Nanobody design against the UPF0102 protein JSR17_00070

A tyrosine on one of the target's helices sits in the middle of this site, within reach of all three binding loops of the starting nanobody (VHH). The target is the UPF0102 protein JSR17_00070 from Pseudomonadota, possibly a single domain of it. Every structure and outcome here is computed, and no affinity has been measured.

Target sequence: MFKEPPFSPKPTHLEGKKQSPTQSKGHFAETLALEYLQKNGLKYITRQFSCKMGEIDLIMQDINEVVFVEVRSLTNPQYGEPFETITYGKQRKILRTARYFLHCYPWTNEYSARIDVVSISGNQLNPKITWIPNAFGVE

Starting nanobody: EVQLVESGGGLVQAGGSLRLSCAASGSISSADFVGWYRQAPGKQRVVVASIHSNGSLNYSNSVKGRFTISRDNAKNTVYLQMNSLKPEDTAVYYCWLFEVDADDYWGQGTQVTVSS

Modelled complex:
Amino acid sequence: MFKEPPFSPKPTHLEGKKQSPTQSKGHFAETLALEYLQKNGLKYITRQFSCKMGEIDLIMQDINEVVFVEVRSLTNPQYGEPFETITYGKQRKILRTARYFLHCYPWTNEYSARIDVVSISGNQLNPKITWIPNAFGVE
Amino acid sequence: EVQLVESGGGLVQAGGSLRLSCAASGSISSADFVGWYRQAPGKQRVVVASIHSNGSLNYSNSVKGRFTISRDNAKNTVYLQMNSLKPEDTAVYYCWLFEVDADDYWGQGTQVTVSS
């Protein structure tokens, strides 16, 4: 469905073959989020999209919308497990990176766009997934 | 902050040509994108053509083969050569520059009117 972008930002790759425990948890959470969103009807576009400003964990399509997804893994055993506010600085990085994506792929001009958050908490055998559509404004 | 000033718009008969220019107040070679958008009356502003910092070019399907985007980094100028113009090309044309770690910058627009 989607063709290779005419503009290819340099991908950010880790050259090593081993991942830290934190990176392994992040990839697991992203996989769960991806599967959950696909089960709910969203179509996969790409993942780990990055530019000099930041990174987007998942990019999905919901009918006529491009959906930029921030995946959070909440393993805090205390009250802090809920969705602590994403800092304004982090929100700006996500927003600018999303706009960069939209410019890289002009076909997106026919689509609206939104930013969702998917939070994954609990243990790996019984994860709790919370999906917050339109978590912060694209305005 | 980058300021963009378009020129070269006007009235032209269908089948004719126009060349738009956009002078930038700063370097365009470091921008992530430079390009042209257009907005027809009552419609949304849409991309016409763009140049990525790596030199890749992109054109909307409606202008491929008729329009050519180019730039002169030494003059900080972006050009749009418009050939085989059609009444559907009538719009305000905006020069555009995008820096992912800063902002979008837009010119004031220049009117292009193609008469049948």
């Amino acid at each position: 469905m989607f063709k290779e972008p005419p503009f290819s930002p340099k991908p950010t790759h880790l050259e090593g073959k081993k991942q830290s425990p934190t990176q392994s948890k992040g990839h697991f959470a992203e996989t769960l989020a991806l599967e959950y969103l696909q089960k709910n009807g969203l179509k996969y576009i790409t993942r780990q999209f990055s530019c000099k400003m930041g990174e987007i964990d998942l990019i999905m399509q919901d009918i006529n919308e491009v959906v930029f997804v921030e995946v959070r893994s909440l393993t805090n055993p205390q009250y802090g497990e809920p969705f602590e506010t994403i800092t304004y600085g982090k929100q700006r990085k996500i927003l600018r990176t999303a706009r960069y994506f939209l410019h890289c792929y002009p076909w997106t001009n026919e689509y609206s766009a939104r930013i969702d958050v998917v939070s994954i908490s609990g243990n790996q055998l019984n994860p709790k997934i919370t999906w917050i559509p339109n978590a912060f404004g694209v305005e | 902050e980058v300021q963009l000033v378009e020129s070269g718009g006007g009235l032209v008969q269908a089948g004719g040509s126009l060349r738009l220019s956009c002078a930038a107040s700063g370097s365009i070679s470091s921008a992530d994108f430079v390009g042209w958008y257009r907005q027809a009356p009552g419609k949304q502003r849409v991309v016409v053509a763009s140049i990525h910092s790596n030199g890749s070019l992109n054109y909307s399907n409606s202008v491929k083969g008729r329009f050519t985007i180019s730039r002169d980094n030494a003059k900080n100028t972006v050009y749009l050569q418009m050939n085989s113009l059609k009444p559907e090309d009538t719009a305000v044309y905006y020069c555009w520059l995008f820096e992912v770690d800063a902002d979008d910058y837009w010119g004031q627009g220049t009117q292009v009117t193609v008469s049948s």

Numbering is sequential along each chain rather than following an antibody scheme. The tyrosine is target Y100, and its helical neighbours include R92, R96, R99, H103 and C104. Target C51, K52 and M53 form one flank of the site, while P106 and the N-terminal loop residues P6 and F7 form another. Swaps are always in the binder, and each variant is compared with the template, the best design up to that point.

Variant 1. D101->E, scored against the target, gives a predicted gain in affinity. In CDR3, the aspartate rests against target K52, and the glutamate keeps that contact while also reaching M53. The charge is unchanged, so the likely benefit is the extra methylene, which lets the side chain cover more of this flank. E101 enters the template.

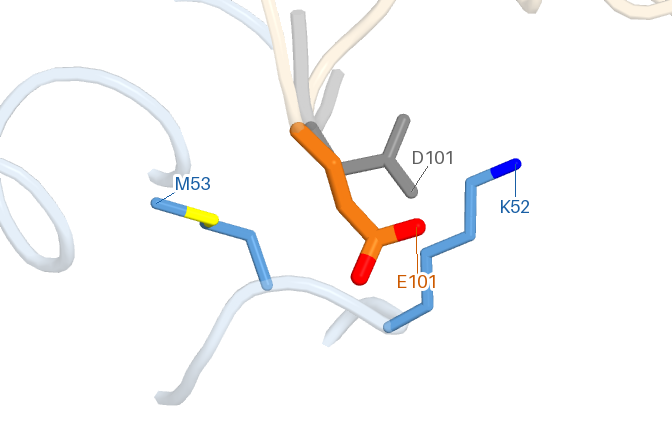
D101->E beside target K52 and M53, with the old side chain in gray, the new one in orange and target residues in blue. Dashes in these pictures mark polar contacts in a single prediction; only those that persist from model to model count as bonds in the text.

Variant 2. With the template as the baseline, F33->R sharply lowers predicted affinity. The CDR1 phenylalanine lies against target Y100, H103 and C104, and with arginine the model finds no reliable binding position. A flexible, charged side chain is probably a poor substitute for a flat ring on this largely uncharged patch. F33 stays.

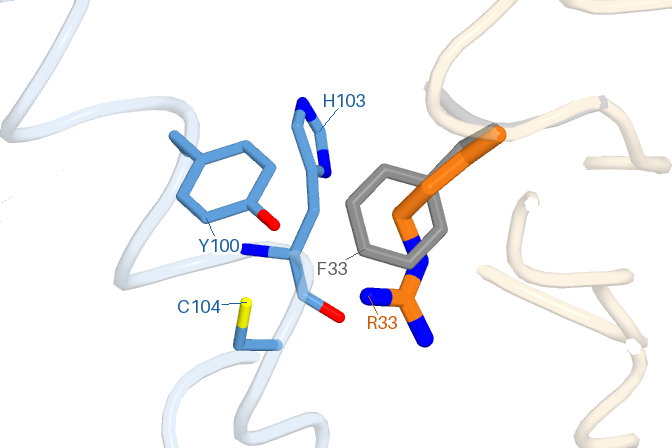
F33->R laid onto the template's pose, with target Y100, H103 and C104.

Variant 3. The F33->L + Y59->I variant is predicted to be a much weaker binder than the template, and its placement on the target becomes uncertain. Leucine removes the ring that meets target Y100, H103 and C104, whereas Y59 in CDR2 has no steady target contact to lose. That casts suspicion on position 33, but this pair alone cannot separate the swaps. Neither is kept.

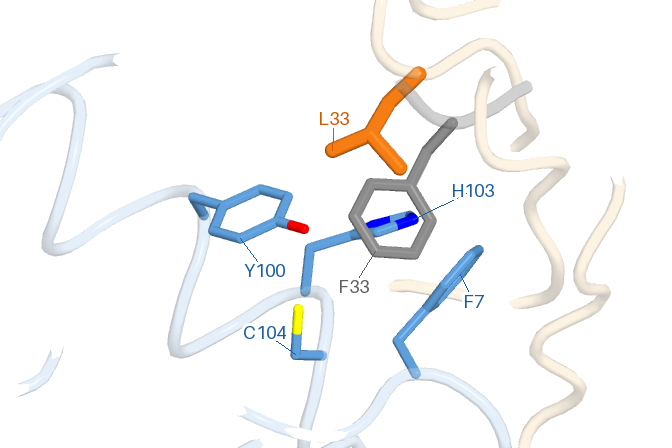
F33->L with target F7, Y100, H103 and C104.

Variant 4. Applied to this binder, F33->L + H52->F is predicted to be highly detrimental to binding. In the template, CDR2 residue H52 hydrogen-bonds to target Y100, which a phenylalanine side chain cannot do. The pair thus alters two partners of the same tyrosine, and no dependable complex emerges. The share due to H52->F is unknown, and the template stands.

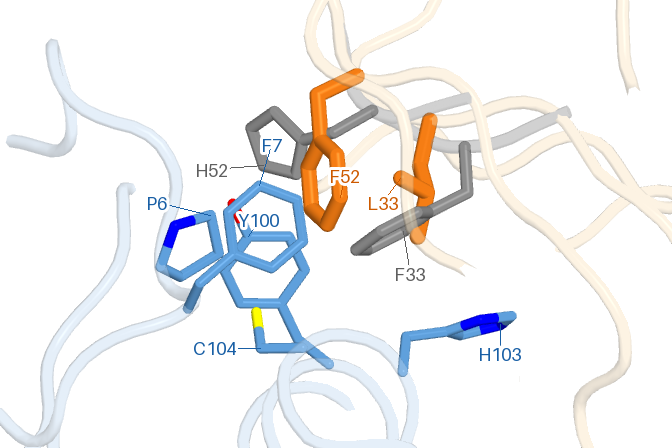
F33->L + H52->F with target P6, F7, Y100, H103 and C104.

Variant 5. Modelled binding under D32->A + E99->D is severely impaired. D32 in CDR1 forms a salt bridge with target K52 and leans on Y100, while alanine only grazes Y100. E99 in CDR3 hydrogen-bonds through its backbone to target R96, while aspartate just brushes M53. The binder shifts: its E101 picks up a backbone hydrogen bond to R96, but its F98 and V100 stop packing against that arginine, and V100 also leaves K52. Losing the salt bridge may loosen the fit, though either swap could be responsible. Both are dropped.

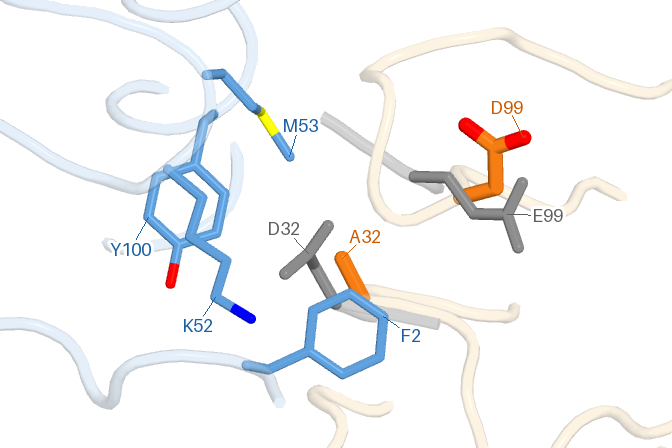
D32->A + E99->D with target F2, K52, M53 and Y100.

Variant 6. F33->L on its own gives a large predicted loss in affinity, with no settled pose. This swap is therefore enough to account for variants 3 and 4, which say little about their other swaps. Since both leucine and arginine fail here, hydrophobicity alone seems insufficient, and target Y100, H103 and C104 probably need the broad face of a ring. The template keeps F33.

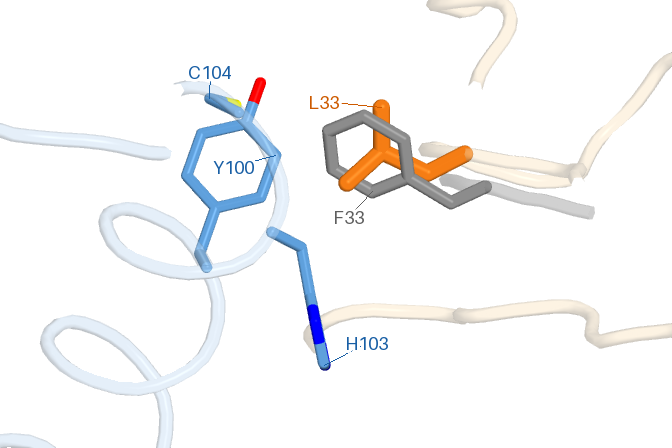
F33->L with target Y100, H103 and C104.

Variant 7. Relative to the template, N58->W raises predicted affinity. The CDR2 asparagine touches target P106, while tryptophan spans both P106 and F7. Binder F33 now meets F7 as well. The large indole suits proline and phenylalanine rings, and plausibly helps hold the target's N-terminal loop against the binder. W58 is carried forward.

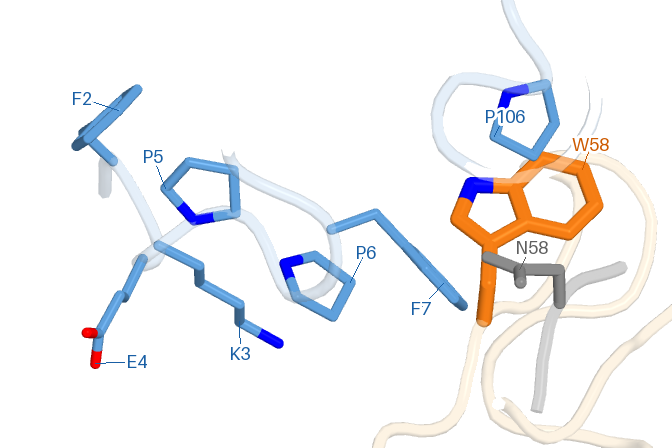
N58->W with target residues F2 through F7 and P106.

Variant 8. The D104->W variant is expected to bind far more weakly than the template. D104 in CDR3 makes a salt bridge with target R96, and in the starting design it also pairs with R99. Tryptophan removes the charge and adds bulk, and the model can no longer place the binder with confidence. This arginine-rich stretch appears to prefer a small acidic partner, so D104 remains.

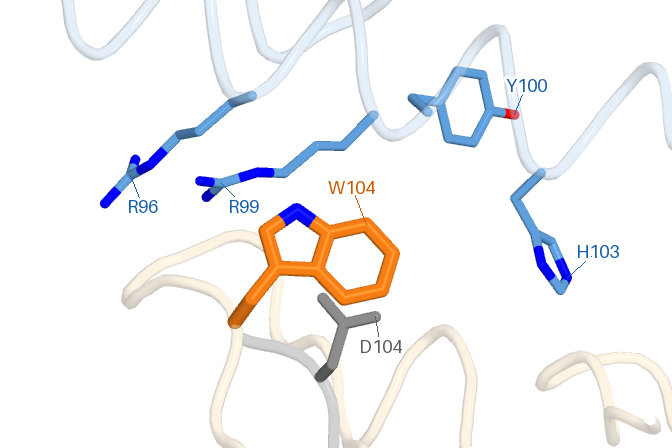
D104->W with target R96, R99, Y100 and H103.

Variant 9. Together, S50->I + L57->M are predicted to be beneficial for binding. Both positions lie in CDR2 and initially make only glancing contact with target F7. Isoleucine now sits firmly against that ring, methionine remains peripheral, and binder H52 gains contact with target P6. The contacts point toward added nonpolar surface at position 50, although neither swap is tested alone. Both join the template.

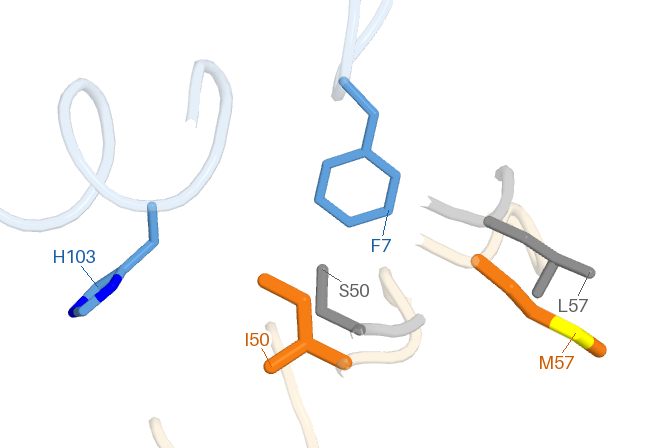
S50->I + L57->M with target F7 and H103.

Variant 10. Predicted binding under F98->L + V100->I is greatly weakened, and the pose becomes unreliable. These CDR3 residues are central to the interface. F98 lies against target R96, R99, Y100 and H103, while V100 fits among C51, K52, M53, R96 and Y100 and hydrogen-bonds to R96 through its backbone. Leucine may leave a gap or isoleucine may crowd a snug space, and the result cannot distinguish them. Neither is adopted.

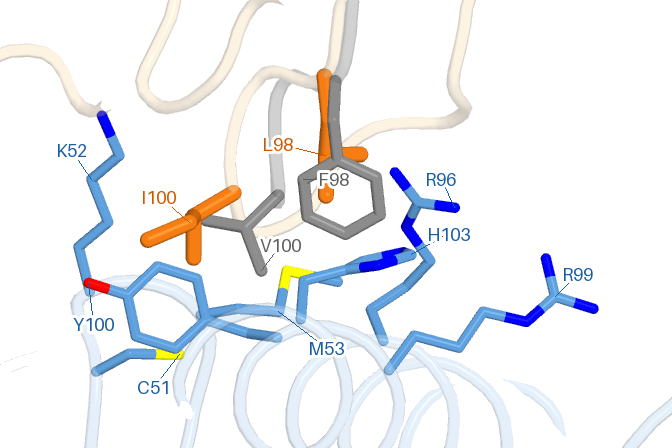
F98->L + V100->I laid onto the template's pose, with target C51, K52, M53, R96, R99, Y100 and H103.

Variant 11. F98->L + D104->E, scored against the target, shows a steep predicted loss in affinity, again without a trustworthy pose. Glutamate retains the charge that D104 offers target R96, but its length could disturb the salt bridge. F98->L is shared with variant 10, making the missing ring the simpler explanation, though an unproven one. The template is unchanged.

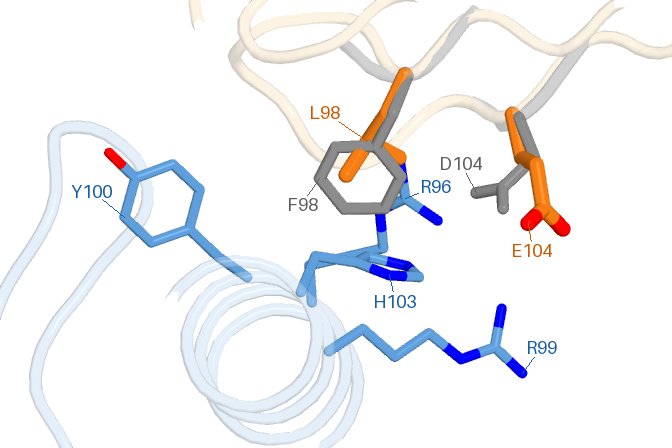
F98->L + D104->E laid onto the template's pose, with target R96, R99, Y100 and H103.

Variant 12. Against the same baseline, F98->N drastically lowers predicted affinity and leaves no convincing complex. This single swap shows that position 98 matters in its own right. A small amide probably cannot cover target Y100, H103 and the long side chains of R96 and R99 as a phenyl ring does, a reading that also fits both leucine variants. F98 is retained.

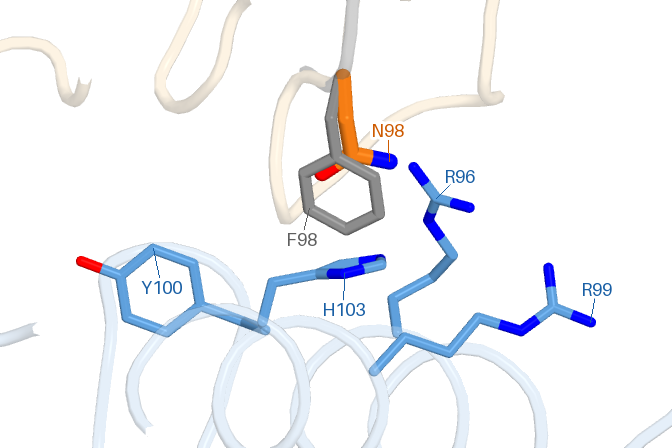
F98->N laid onto the template's pose, with target R96, R99, Y100 and H103.

Variant 13. The H52->Q variant is modelled as a much weaker binder than the template. Histidine here contacts target P6 and F7 and hydrogen-bonds to Y100, whereas glutamine keeps only the F7 contact. Glutamine can form hydrogen bonds, so the geometry of the histidine ring seems to matter along with its polarity. H52 stays.

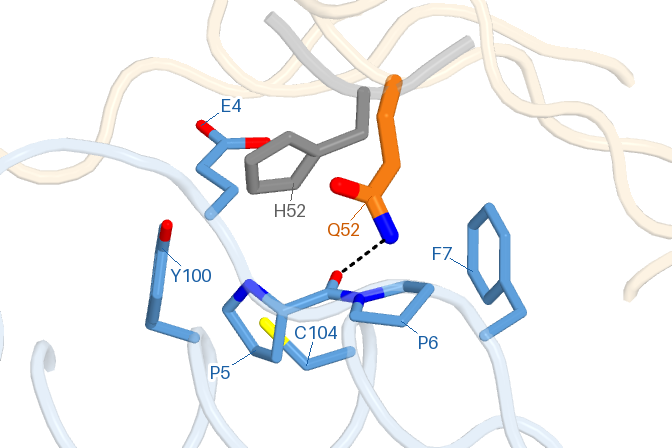
H52->Q with target E4, P5, P6, F7, Y100 and C104.

Variant 14. Applied to the template, S30->R + A102->P is predicted to be very damaging to binding, and no clear pose is found. S30 in CDR1 only skims target K52, and arginine would bring a like charge near that lysine. A102 in CDR3 makes a backbone hydrogen bond to target R92, which proline could disrupt by constraining the loop and removing the amide hydrogen. Either mechanism is plausible, and both swaps are discarded.

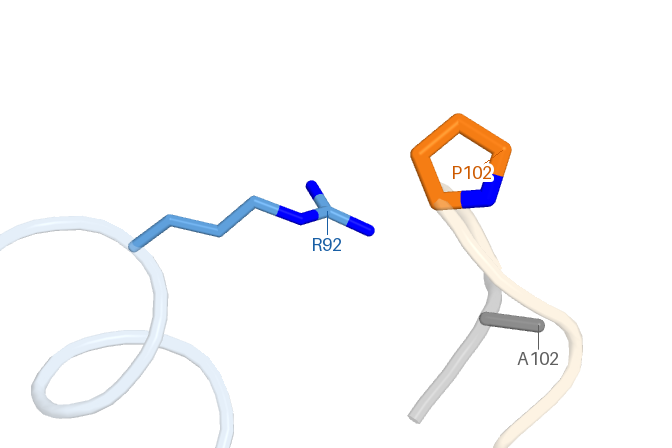
A102->P laid onto the template's pose, with target R92.

Variant 15. Computed binding under H52->I is heavily impaired, with the binder's position left uncertain. Isoleucine offers nonpolar surface to target P6 and F7, but its side chain cannot hydrogen-bond to Y100. Taken with the glutamine and phenylalanine variants, this suggests that the position needs ring shape and hydrogen bonding together. The template keeps H52.

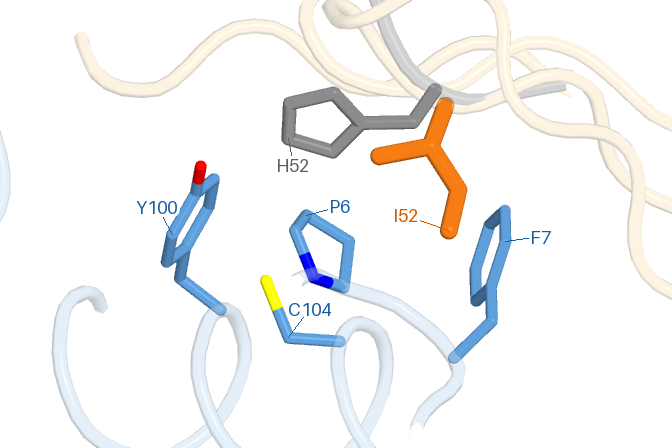
H52->I laid onto the template's pose, with target P6, F7, Y100 and C104.

The best design overall is variant 9, which carries S50->I + L57->M + N58->W + D101->E. Its interface is modelled with confidence, and it is predicted to bind far better than the starting nanobody.

Final nanobody: EVQLVESGGGLVQAGGSLRLSCAASGSISSADFVGWYRQAPGKQRVVVAIIHSNGSMWYSNSVKGRFTISRDNAKNTVYLQMNSLKPEDTAVYYCWLFEVEADDYWGQGTQVTVSS

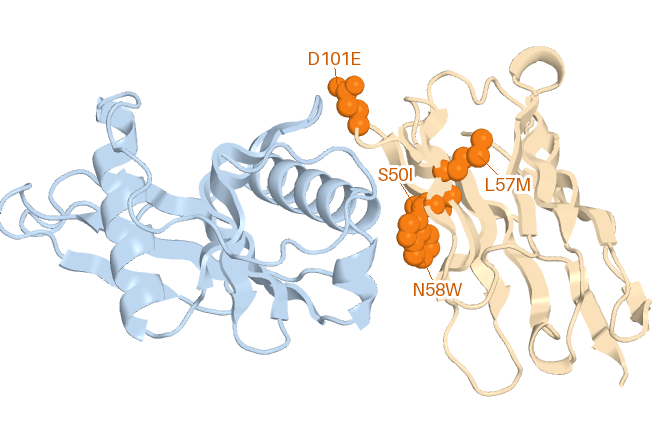
The whole final complex, with the target in pale blue, the binder in pale orange and the side chains that differ from the start as orange spheres.

For this target, the predictions favor a conserved core around its Y100 and H103: aromatic rings at binder positions 33 and 98, and histidine at 52 for the hydrogen bond to Y100. They also favor acidic side chains facing the target's basic residues, with D32 at K52 and D104 at R96. Binder V100 and the CDR3 backbone contacts with target R92 and R96 are best left intact, although the evidence there comes from paired swaps.

The predicted gains lie on the flanks. Target F7 and P106 suit larger nonpolar partners, such as binder W58 and probably I50, while target K52 and M53 suit the longer glutamate at binder 101. The predictions argue against trading the core rings for aliphatic, amide or charged side chains and against bulk in place of D104. More tentatively, they warn against proline within CDR3 and positive charge beside target K52.